# Antibody Fv variants against a bacterial 4,5-dioxygenase

The target was a bacterial 4,5-dioxygenase: MDPSIVGWHAHVYYDPAATRDAAAALREGIAAGFPEAVLGRWHDVPVGPHTAAMYQVAFPPALFPGLVPWLALHRGALSILLHPETGRQRADHTRHALWMGPSLPLKAEILPE

The starting Fv, numbered sequentially along each chain, was: VH: QVQLQESGPGLVKPSETLSLTCTVSGFSVSLFVWHWVRQAPGKGLEWLGVIIGGKTARYNTPFTSRLTISVDTSKNQFSLKLSSVTAADTAVYYCARFAVDEEDHWGQGTLVTVSS VL: EIVLTQSPDFQSVTPKEKVTITCRASQSVSSKLHWYQQKPDQSPKLLIKHATTLESGIPSRFSGSGSGTDFTLTINSLEAEDAATYYCQQRRSHPFTFGQGTKLEIK

Modelled complex:
């Protein structure tokens, strides 16, 4: 048994000037199709380790088999960082991370180990 | 500005198919999420289902065998078909958008009566 | 399926009074609970989204509170135009469901 994954985050990256409408369409689809997921706020200015605008989607492991394939098929050109929540934040954003589409730089060094 | 308008016959015979169309203004029907809700006379609101991004439909359980929600991108419309109707399907039918960060949008509603 | 039970079913109220309507969910909906106003022959109008957030253009006399299973819509200093039927709605799980409604009338 892998005891360490209590949830998942997907970070949907966008450009406020160009792709915010695409991110909004995806966001509304997540809310309607996977209502158990928790949508974070829009961050039109980079926050934390993130180097582009994004919003967070938090979801329980049970939603992974439905939501993750759906994101892969509906994200269009948007980049998504998918990572587990293990308590090891830096590792979760680096060696545990999965990317859909082009990966982006992260300021992972600011995260606790 | 997003606007939604229902259209279709107001009278449908029992056992036939109820067919309604919602015309969307201000957005492409292929984007975002479009719902159908109904309200029997003097009763509360009942969610029927949703179509997501013009591709994925989800239906309320009692309707899974009778209900189809679909999109016509050329007319910027989405539609409801409910087969094998009875008097119990008499209701005002609304199309709607349940937004996350913006306002909801509802059509005006259209009464459909199921009667011989 | 998550059942939403509103209380009261009906209330006759005097203008300027405070009105409280409750909505109880059969299981947790977290904060994914919304409030609608519906006047006769009109479509529902969203008042409160995500349990506590006032929708744009809605008067500040309306407020929402609660999380989990117990939610409240409050109208502080009722006005005559507030006579309507009020519904709660959950968007936590399919199927999305509504409460049975609360009708407010003005004395």
């Amino acid at each position: 048994m892998d005891p360490s994954i209590v949830g998942w985050h997907a970070h949907v990256y966008y450009d406020p000037a160009a792709t915010r409408d695409a991110a909004a369409a995806l966001r509304e689809g997540i809310a309607a199709g996977f209502p158990e997921a928790v949508l974070g706020r829009w961050h039109d200015v980079p926050v934390g380790p993130h180097t582009a605008a994004m919003y967070q989607v938090a979801f329980p492991p049970a939603l992974f088999p439905g939501l993750v394939p759906w994101l892969a098929l509906h994200r269009g050109a948007l980049s998504i960082l998918l990572h587990p929540e293990t308590g090891r934040q830096r590792a979760d954003h680096t060696r545990h991370a999965l990317w859909m589409g082009p990966s982006l730089p992260l300021k992972a060094e600011i995260l606790p180990e | 500005q997003v606007q939604l308008q229902e259209s279709g016959p107001g009278l449908v015979k029992p056992s036939e198919t109820l067919s309604l169309t919602c015309t969307v203004s201000g957005f492409s029907v292929s984007l975002f999420v479009w719902h159908w809700v109904r309200q029997a006379p003097g009763k509360g609101l009942e969610w029927l289902g949703v179509i997501i991004g013009g591709k994925t439909a989800r239906y309320n359980t009692p309707f899974t065998s009778r209900l189809t929600i679909s999109v016509d991108t050329s007319k910027n419309q989405f539609s409801l078909k409910l087969s094998s109707v009875t008097a119990a399907d008499t209701a005002v039918y609304y199309c709607a958008r349940f937004a996350v960060d913006e306002e909801d949008h509802w059509g005006q509603g259209t009464l459909v009566t199921v009667s011989s | 399926e998550i059942v939403l039970t509103q209380s009261p079913d009906f209330q006759s109220v005097t203008p300027k009074e405070k009105v409280t309507i409750t909505c109880r969910a059969s299981q947790s909906v977290s904060s994914k609970l919304h409030w609608y106003q519906q006047k006769p022959d009109q479509s529902p109008k969203l008042l409160i989204k995500h349990a506590t957030t006032l929708e744009s253009g809605i008067p500040s006399r309306f407020s929402g509170s609660g999380s989990g299973t117990d939610f409240t819509l409050t109208i502080n200093s009722l006005e005559a135009e507030d006579a309507a039927t009020y519904y709660c709605q959950q968007r936590r799980s399919h199927p999305f469901t509504f409460g049975q409604g609360t009708k407010l009338e003005i004395k």

All structures and outcomes were computed predictions, and none was confirmed by experiment.

## Heavy CDR2 and neighbouring loops at the target's helices

The first candidate changed heavy glycine 53, which had no consistent target contact, to leucine. It was predicted to bind far better and became the parent sequence. The leucine lay against target Ala25, Trp70 and His74, probably filling a hydrophobic space that glycine left empty. Backbone hydrogen bonding to target Glu28 also shifted from heavy Val33 to heavy Val100 and Asp101.

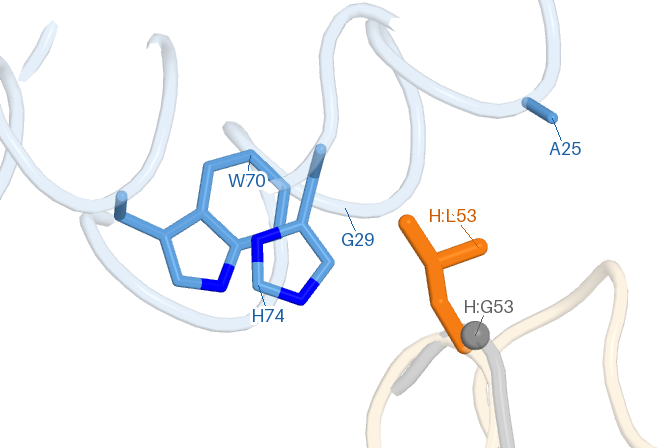
Heavy glycine 53 to leucine, with the old residue gray, the new one orange, and target Ala25, Gly29, Trp70 and His74 blue. The close-ups each come from a single predicted structure, whose polar contacts are dashed; only those that persist from model to model count as bonds in the text.

Heavy leucine 53 to phenylalanine was paired with light arginine 92 to proline, replacing a residue that rested on target Glu36. Predicted binding was far worse than for the parent sequence. Phenylalanine kept leucine's partners and added target Gly29, while proline met target Ala31 and Pro35. Heavy Thr56 lost its hydrogen bond to target Trp70. The ring may have crowded its neighbours, or proline may have distorted light CDR3.

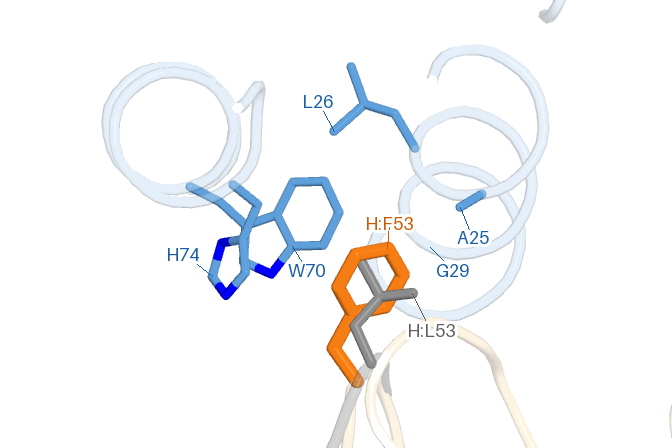
Heavy leucine 53 to phenylalanine, beside target Ala25, Gly29, Trp70 and His74.

The next candidate combined heavy threonine 56 to lysine with heavy arginine 58 to serine. Threonine had hydrogen-bonded to target Trp70, and arginine had grazed target Gly33 and Phe34. The pair was predicted to bind far worse. Lysine only brushed the tryptophan and serine had no lasting contact, so either loss could have contributed.

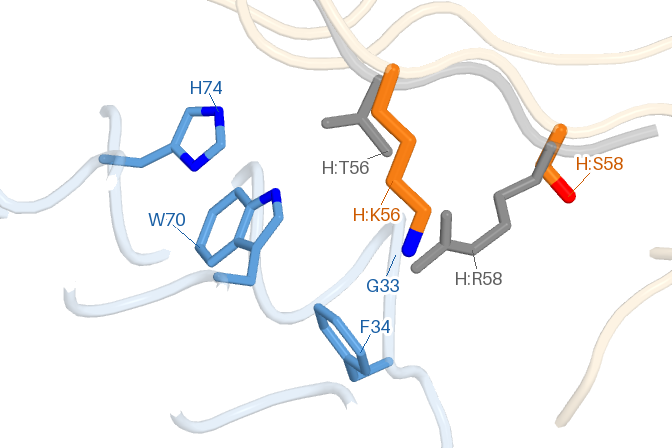
Heavy threonine 56 to lysine and arginine 58 to serine, with target Gly33, Phe34, Trp70 and His74.

Heavy valine 50 to isoleucine and light phenylalanine 96 to tyrosine enlarged residues that, respectively, skimmed target Ala32 and lay on target Pro35. Predicted binding worsened. Tyrosine stayed on the proline, while isoleucine pressed against target Ala32 and heavy Ile52 lost that contact, suggesting little room for extra bulk.

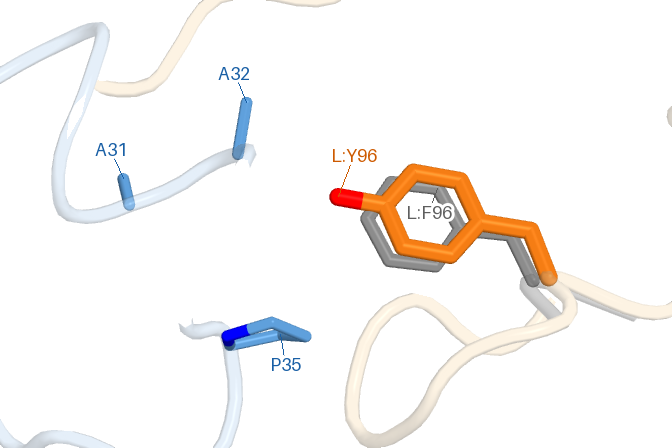
Light phenylalanine 96 to tyrosine, near target Ala31, Ala32 and Pro35.

Heavy valine 33 to alanine came with heavy alanine 57 to threonine. Of the old residues, only valine touched the target, at Ala32. This candidate was predicted to bind better and became the parent sequence. Heavy Ala33 made only slight contact there, heavy Thr57 made none consistently, and heavy Phe32 regained a contact with target Ala25. A smaller residue 33 may have let CDR1 settle, although neither substitution was tested alone.

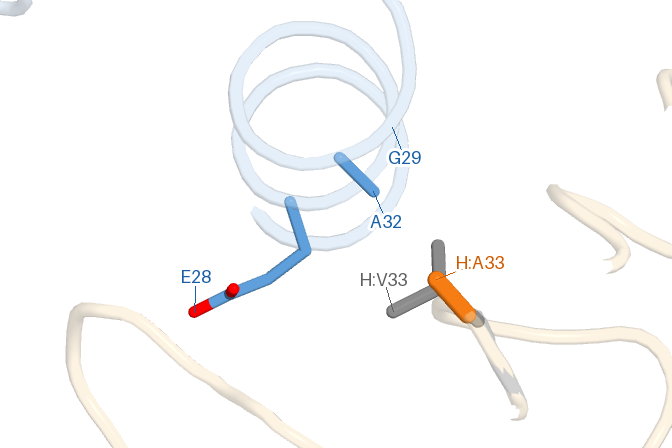
Heavy valine 33 to alanine, facing target Glu28, Gly29 and Ala32.

## The CDR3 loops and heavy position 58

Heavy alanine 99 to serine accompanied heavy aspartate 101 to tyrosine. Alanine had grazed target Glu28, while aspartate had formed a salt bridge with target Arg27 and hydrogen bonds with target Trp42 and Glu28. The candidate was predicted to bind worse. Serine hydrogen-bonded to target Glu28 and tyrosine to target Arg27, but these neutral groups probably could not make up for the aspartate's interactions.

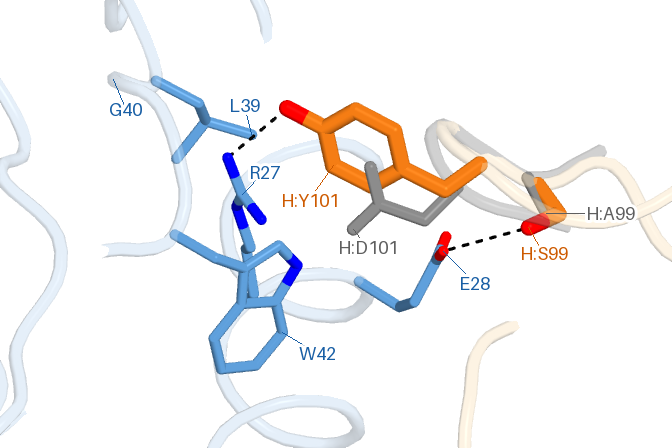
Heavy aspartate 101 to tyrosine and alanine 99 to serine, with target Arg27, Glu28 and Trp42.

Heavy arginine 58 to methionine and light phenylalanine 96 to isoleucine altered, respectively, a glancing contact with target Gly33 and Phe34 and a fuller one with target Pro35. Predicted binding was about the same, and the parent sequence was kept. Methionine settled on target Gly33 while isoleucine lost the proline contact. The effects may have cancelled, or both may have been small.

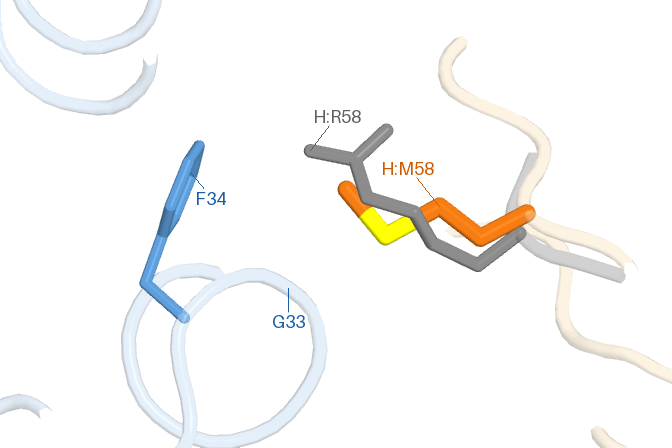
Heavy arginine 58 to methionine, beside target Gly33 and Phe34.

Heavy alanine 99 to lysine, at the edge of target Glu28, was combined with light serine 93 to isoleucine, replacing a hydrogen-bond partner of target Glu36. The prediction hardly moved, and neither was retained. Lysine formed no salt bridge, and isoleucine only skimmed target Pro35 and Glu36. The serine's bond therefore seemed dispensable.

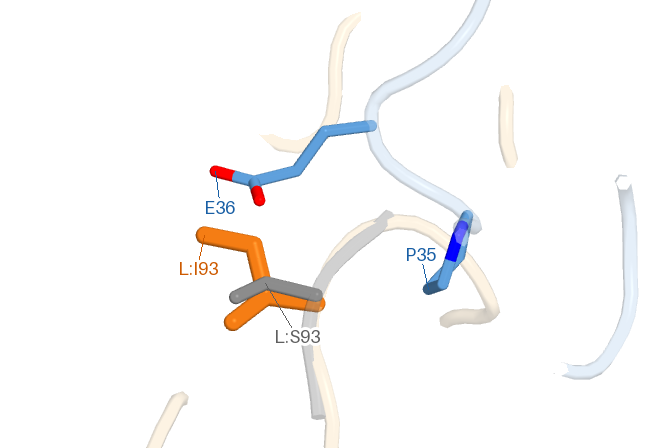
Light serine 93 to isoleucine, near target Pro35 and Glu36.

Heavy arginine 58 to serine was then tested alone, where arginine still lightly touched target Gly33 and Phe34. It was predicted to bind worse. Serine made no regular contact. A long side chain may have helped in this parent sequence, though such faint contacts explained little.

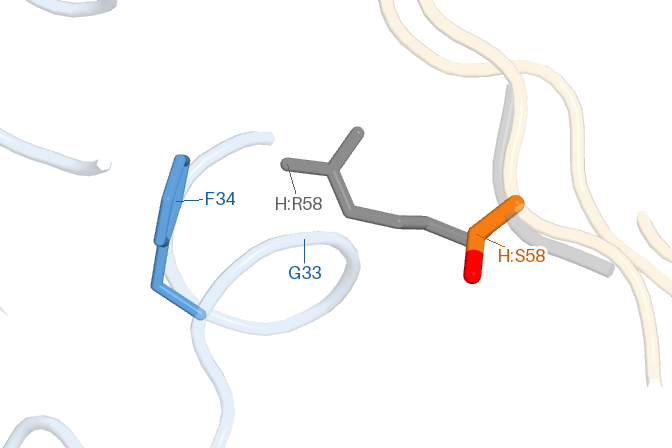
Heavy arginine 58 to serine, with target Gly33 and Phe34.

## Heavy positions 52 and 31 along the helix

Heavy isoleucine 52, which sat against target Gly29 and Ala32, was changed to leucine. Binding was predicted to be worse. Leucine touched target Ala32, Gly33 and Trp70 but left Gly29. Isoleucine branches closer to the backbone and may have better fitted the shallow surface formed by these small residues.

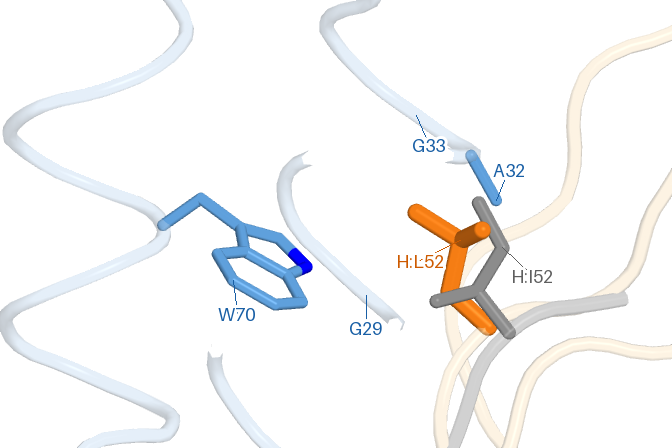
Heavy isoleucine 52 to leucine, facing target Gly29, Ala32, Gly33 and Trp70.

Heavy leucine 31 to tyrosine replaced a residue that just reached target Ala25. The candidate was predicted to bind about as well as the parent sequence and was not adopted. Tyrosine made fuller contact with that alanine, which apparently added little.

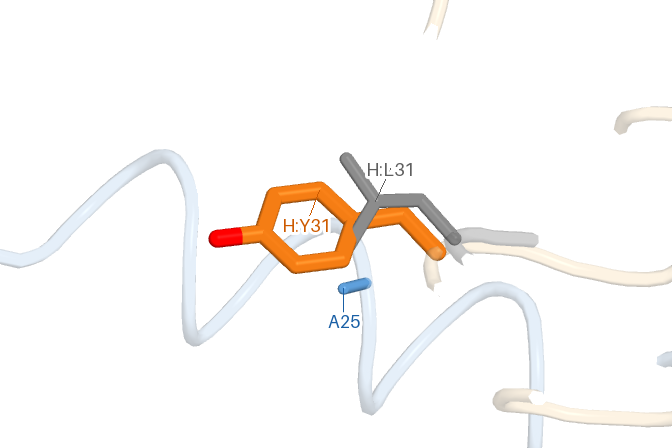
Heavy leucine 31 to tyrosine, beside target Ala25.

Heavy isoleucine 52 to arginine revisited the contact with target Gly29 and Ala32. Predicted binding was far worse. Arginine reached both, as well as target Gly33 and Trp70, but heavy Val100 and Asp101 lost their backbone hydrogen bonds to target Glu28. Placing a charge on this largely nonpolar patch probably cost more than the added contact returned.

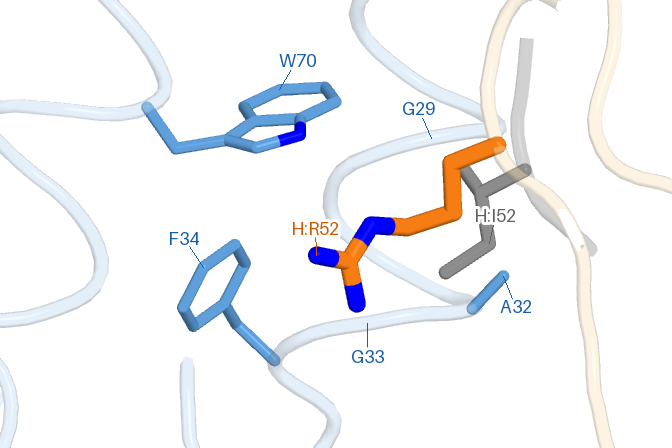
Heavy isoleucine 52 to arginine, with target Gly29, Ala32, Gly33 and Trp70.

## Around target Glu28 and the loop beyond it

Heavy phenylalanine 98 to tyrosine was paired with light serine 93 to threonine. Phenylalanine had brushed target Glu28, and serine had hydrogen-bonded to target Glu36. With predicted binding essentially unchanged, the parent sequence stood. Tyrosine remained marginal, and threonine grazed target Pro35 and Glu36 without the hydrogen bond, again suggesting that it mattered little.

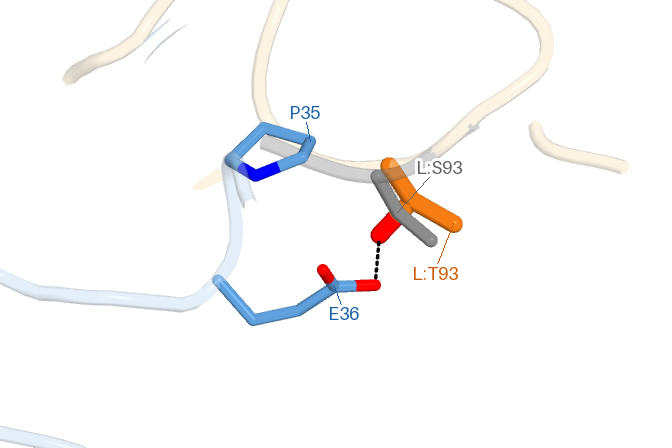
Light serine 93 to threonine, near target Pro35 and Glu36.

Heavy phenylalanine 32 to glycine and heavy lysine 55 to glycine removed a ring lying on target Ala25 and Glu28 and a side chain skimming target His74. The candidate was predicted to bind better and became the parent sequence. Heavy Gly32 scarcely reached target Glu28, and heavy Gly55 had no stable contact. However, heavy Leu31 closed on target Ala25, and heavy Ala33 gained packing and a backbone hydrogen bond with target Glu28. Heavy Val100 lost its bond to that glutamate, and heavy Thr56 left target Trp70. Added flexibility may have let the loops reseat, but neither glycine could be credited separately.

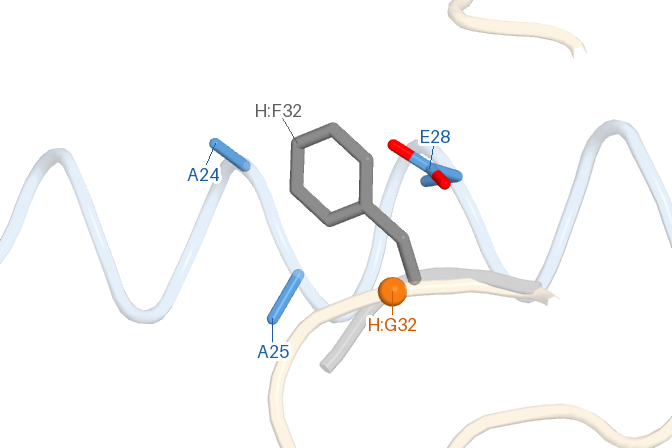
Heavy phenylalanine 32 to glycine, beside target Ala24, Ala25 and Glu28.

Heavy arginine 58 to serine was repeated in this parent sequence, where arginine hydrogen-bonded to the backbone of target Gly33. Predicted binding stayed about level, and arginine was kept. Serine again lacked a lasting contact, and the contacts did not explain why it was now tolerated.

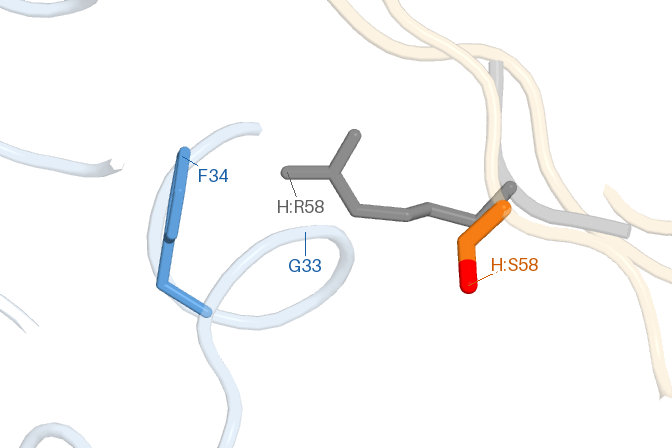
Heavy arginine 58 to serine, near target Gly33 and Phe34.

Heavy glutamate 103 to proline was combined with light histidine 94 to leucine. Glutamate had no regular target partner, whereas histidine hydrogen-bonded to the backbone of target Ala32 and lay against target Gly33 and Pro35. The candidate was predicted to bind similarly and was not carried forward. Leucine kept only the proline contact, while light Phe96 gained one with target Ala32, possibly compensating.

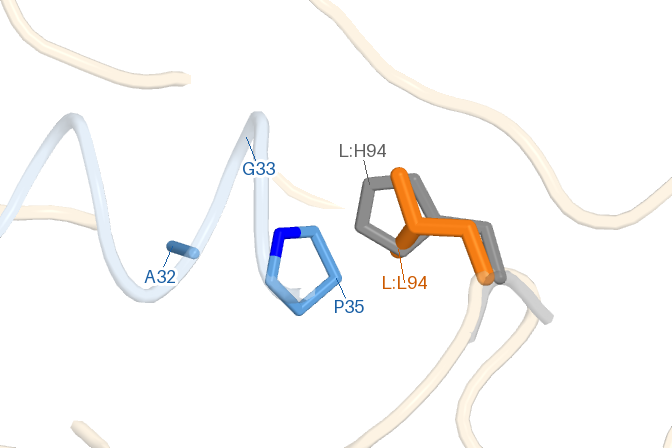
Light histidine 94 to leucine, with target Ala32, Gly33 and Pro35.

## The interface as a whole

The best design carried heavy Gly32, Ala33, Leu53, Gly55 and Thr57 with an unchanged light chain, and was predicted to bind far better than the starting Fv.

Its sequence was: VH: QVQLQESGPGLVKPSETLSLTCTVSGFSVSLGAWHWVRQAPGKGLEWLGVIILGGTTRYNTPFTSRLTISVDTSKNQFSLKLSSVTAADTAVYYCARFAVDEEDHWGQGTLVTVSS VL: EIVLTQSPDFQSVTPKEKVTITCRASQSVSSKLHWYQQKPDQSPKLLIKHATTLESGIPSRFSGSGSGTDFTLTINSLEAEDAATYYCQQRRSHPFTFGQGTKLEIK

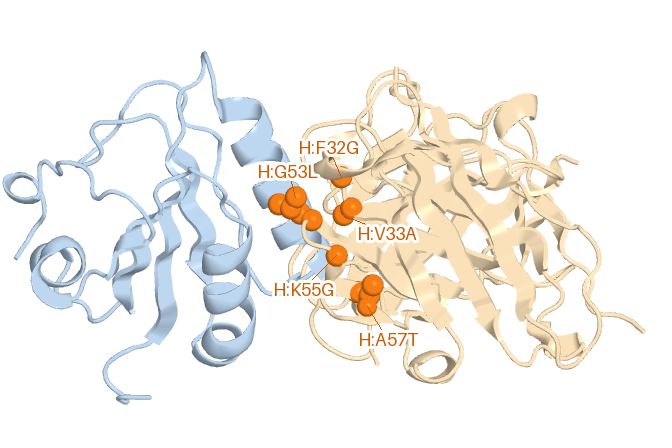
The final complex, with the target pale blue, the binder pale orange and side chains that differ from the start as orange spheres.

The predictions favored branched hydrophobic side chains against the target's helices: heavy Leu53 at target Ala25, Leu26, Trp70 and His74, and heavy Ile52 at target Gly29, Ala32, Gly33 and Trp70. Small residues at heavy 32 and 33 were also favored, although each arrived with a second substitution.

The preferred model paired heavy Asp101 with target Arg27 and Trp42, and heavy Arg97 with target Glu28, while heavy Val100 covered target Leu39. Light Lys32 hydrogen-bonded to the backbone of target Pro35 and Ala37, and light Arg92, His94 and Phe96 lined the same loop. None of these positions was varied alone, and light 94 and 96 each tolerated an aliphatic replacement within a pair.

The predictions argued against leucine and especially arginine at heavy 52, and against serine at heavy 58 in some backgrounds. Paired substitutions gave less certain warnings about aromatic rings at heavy 53 or 101, lysine at heavy 56, proline at light 92, and extra bulk at heavy 50 and light 96. Overall, they favored close nonpolar fit and matched charges over simply touching more of the target.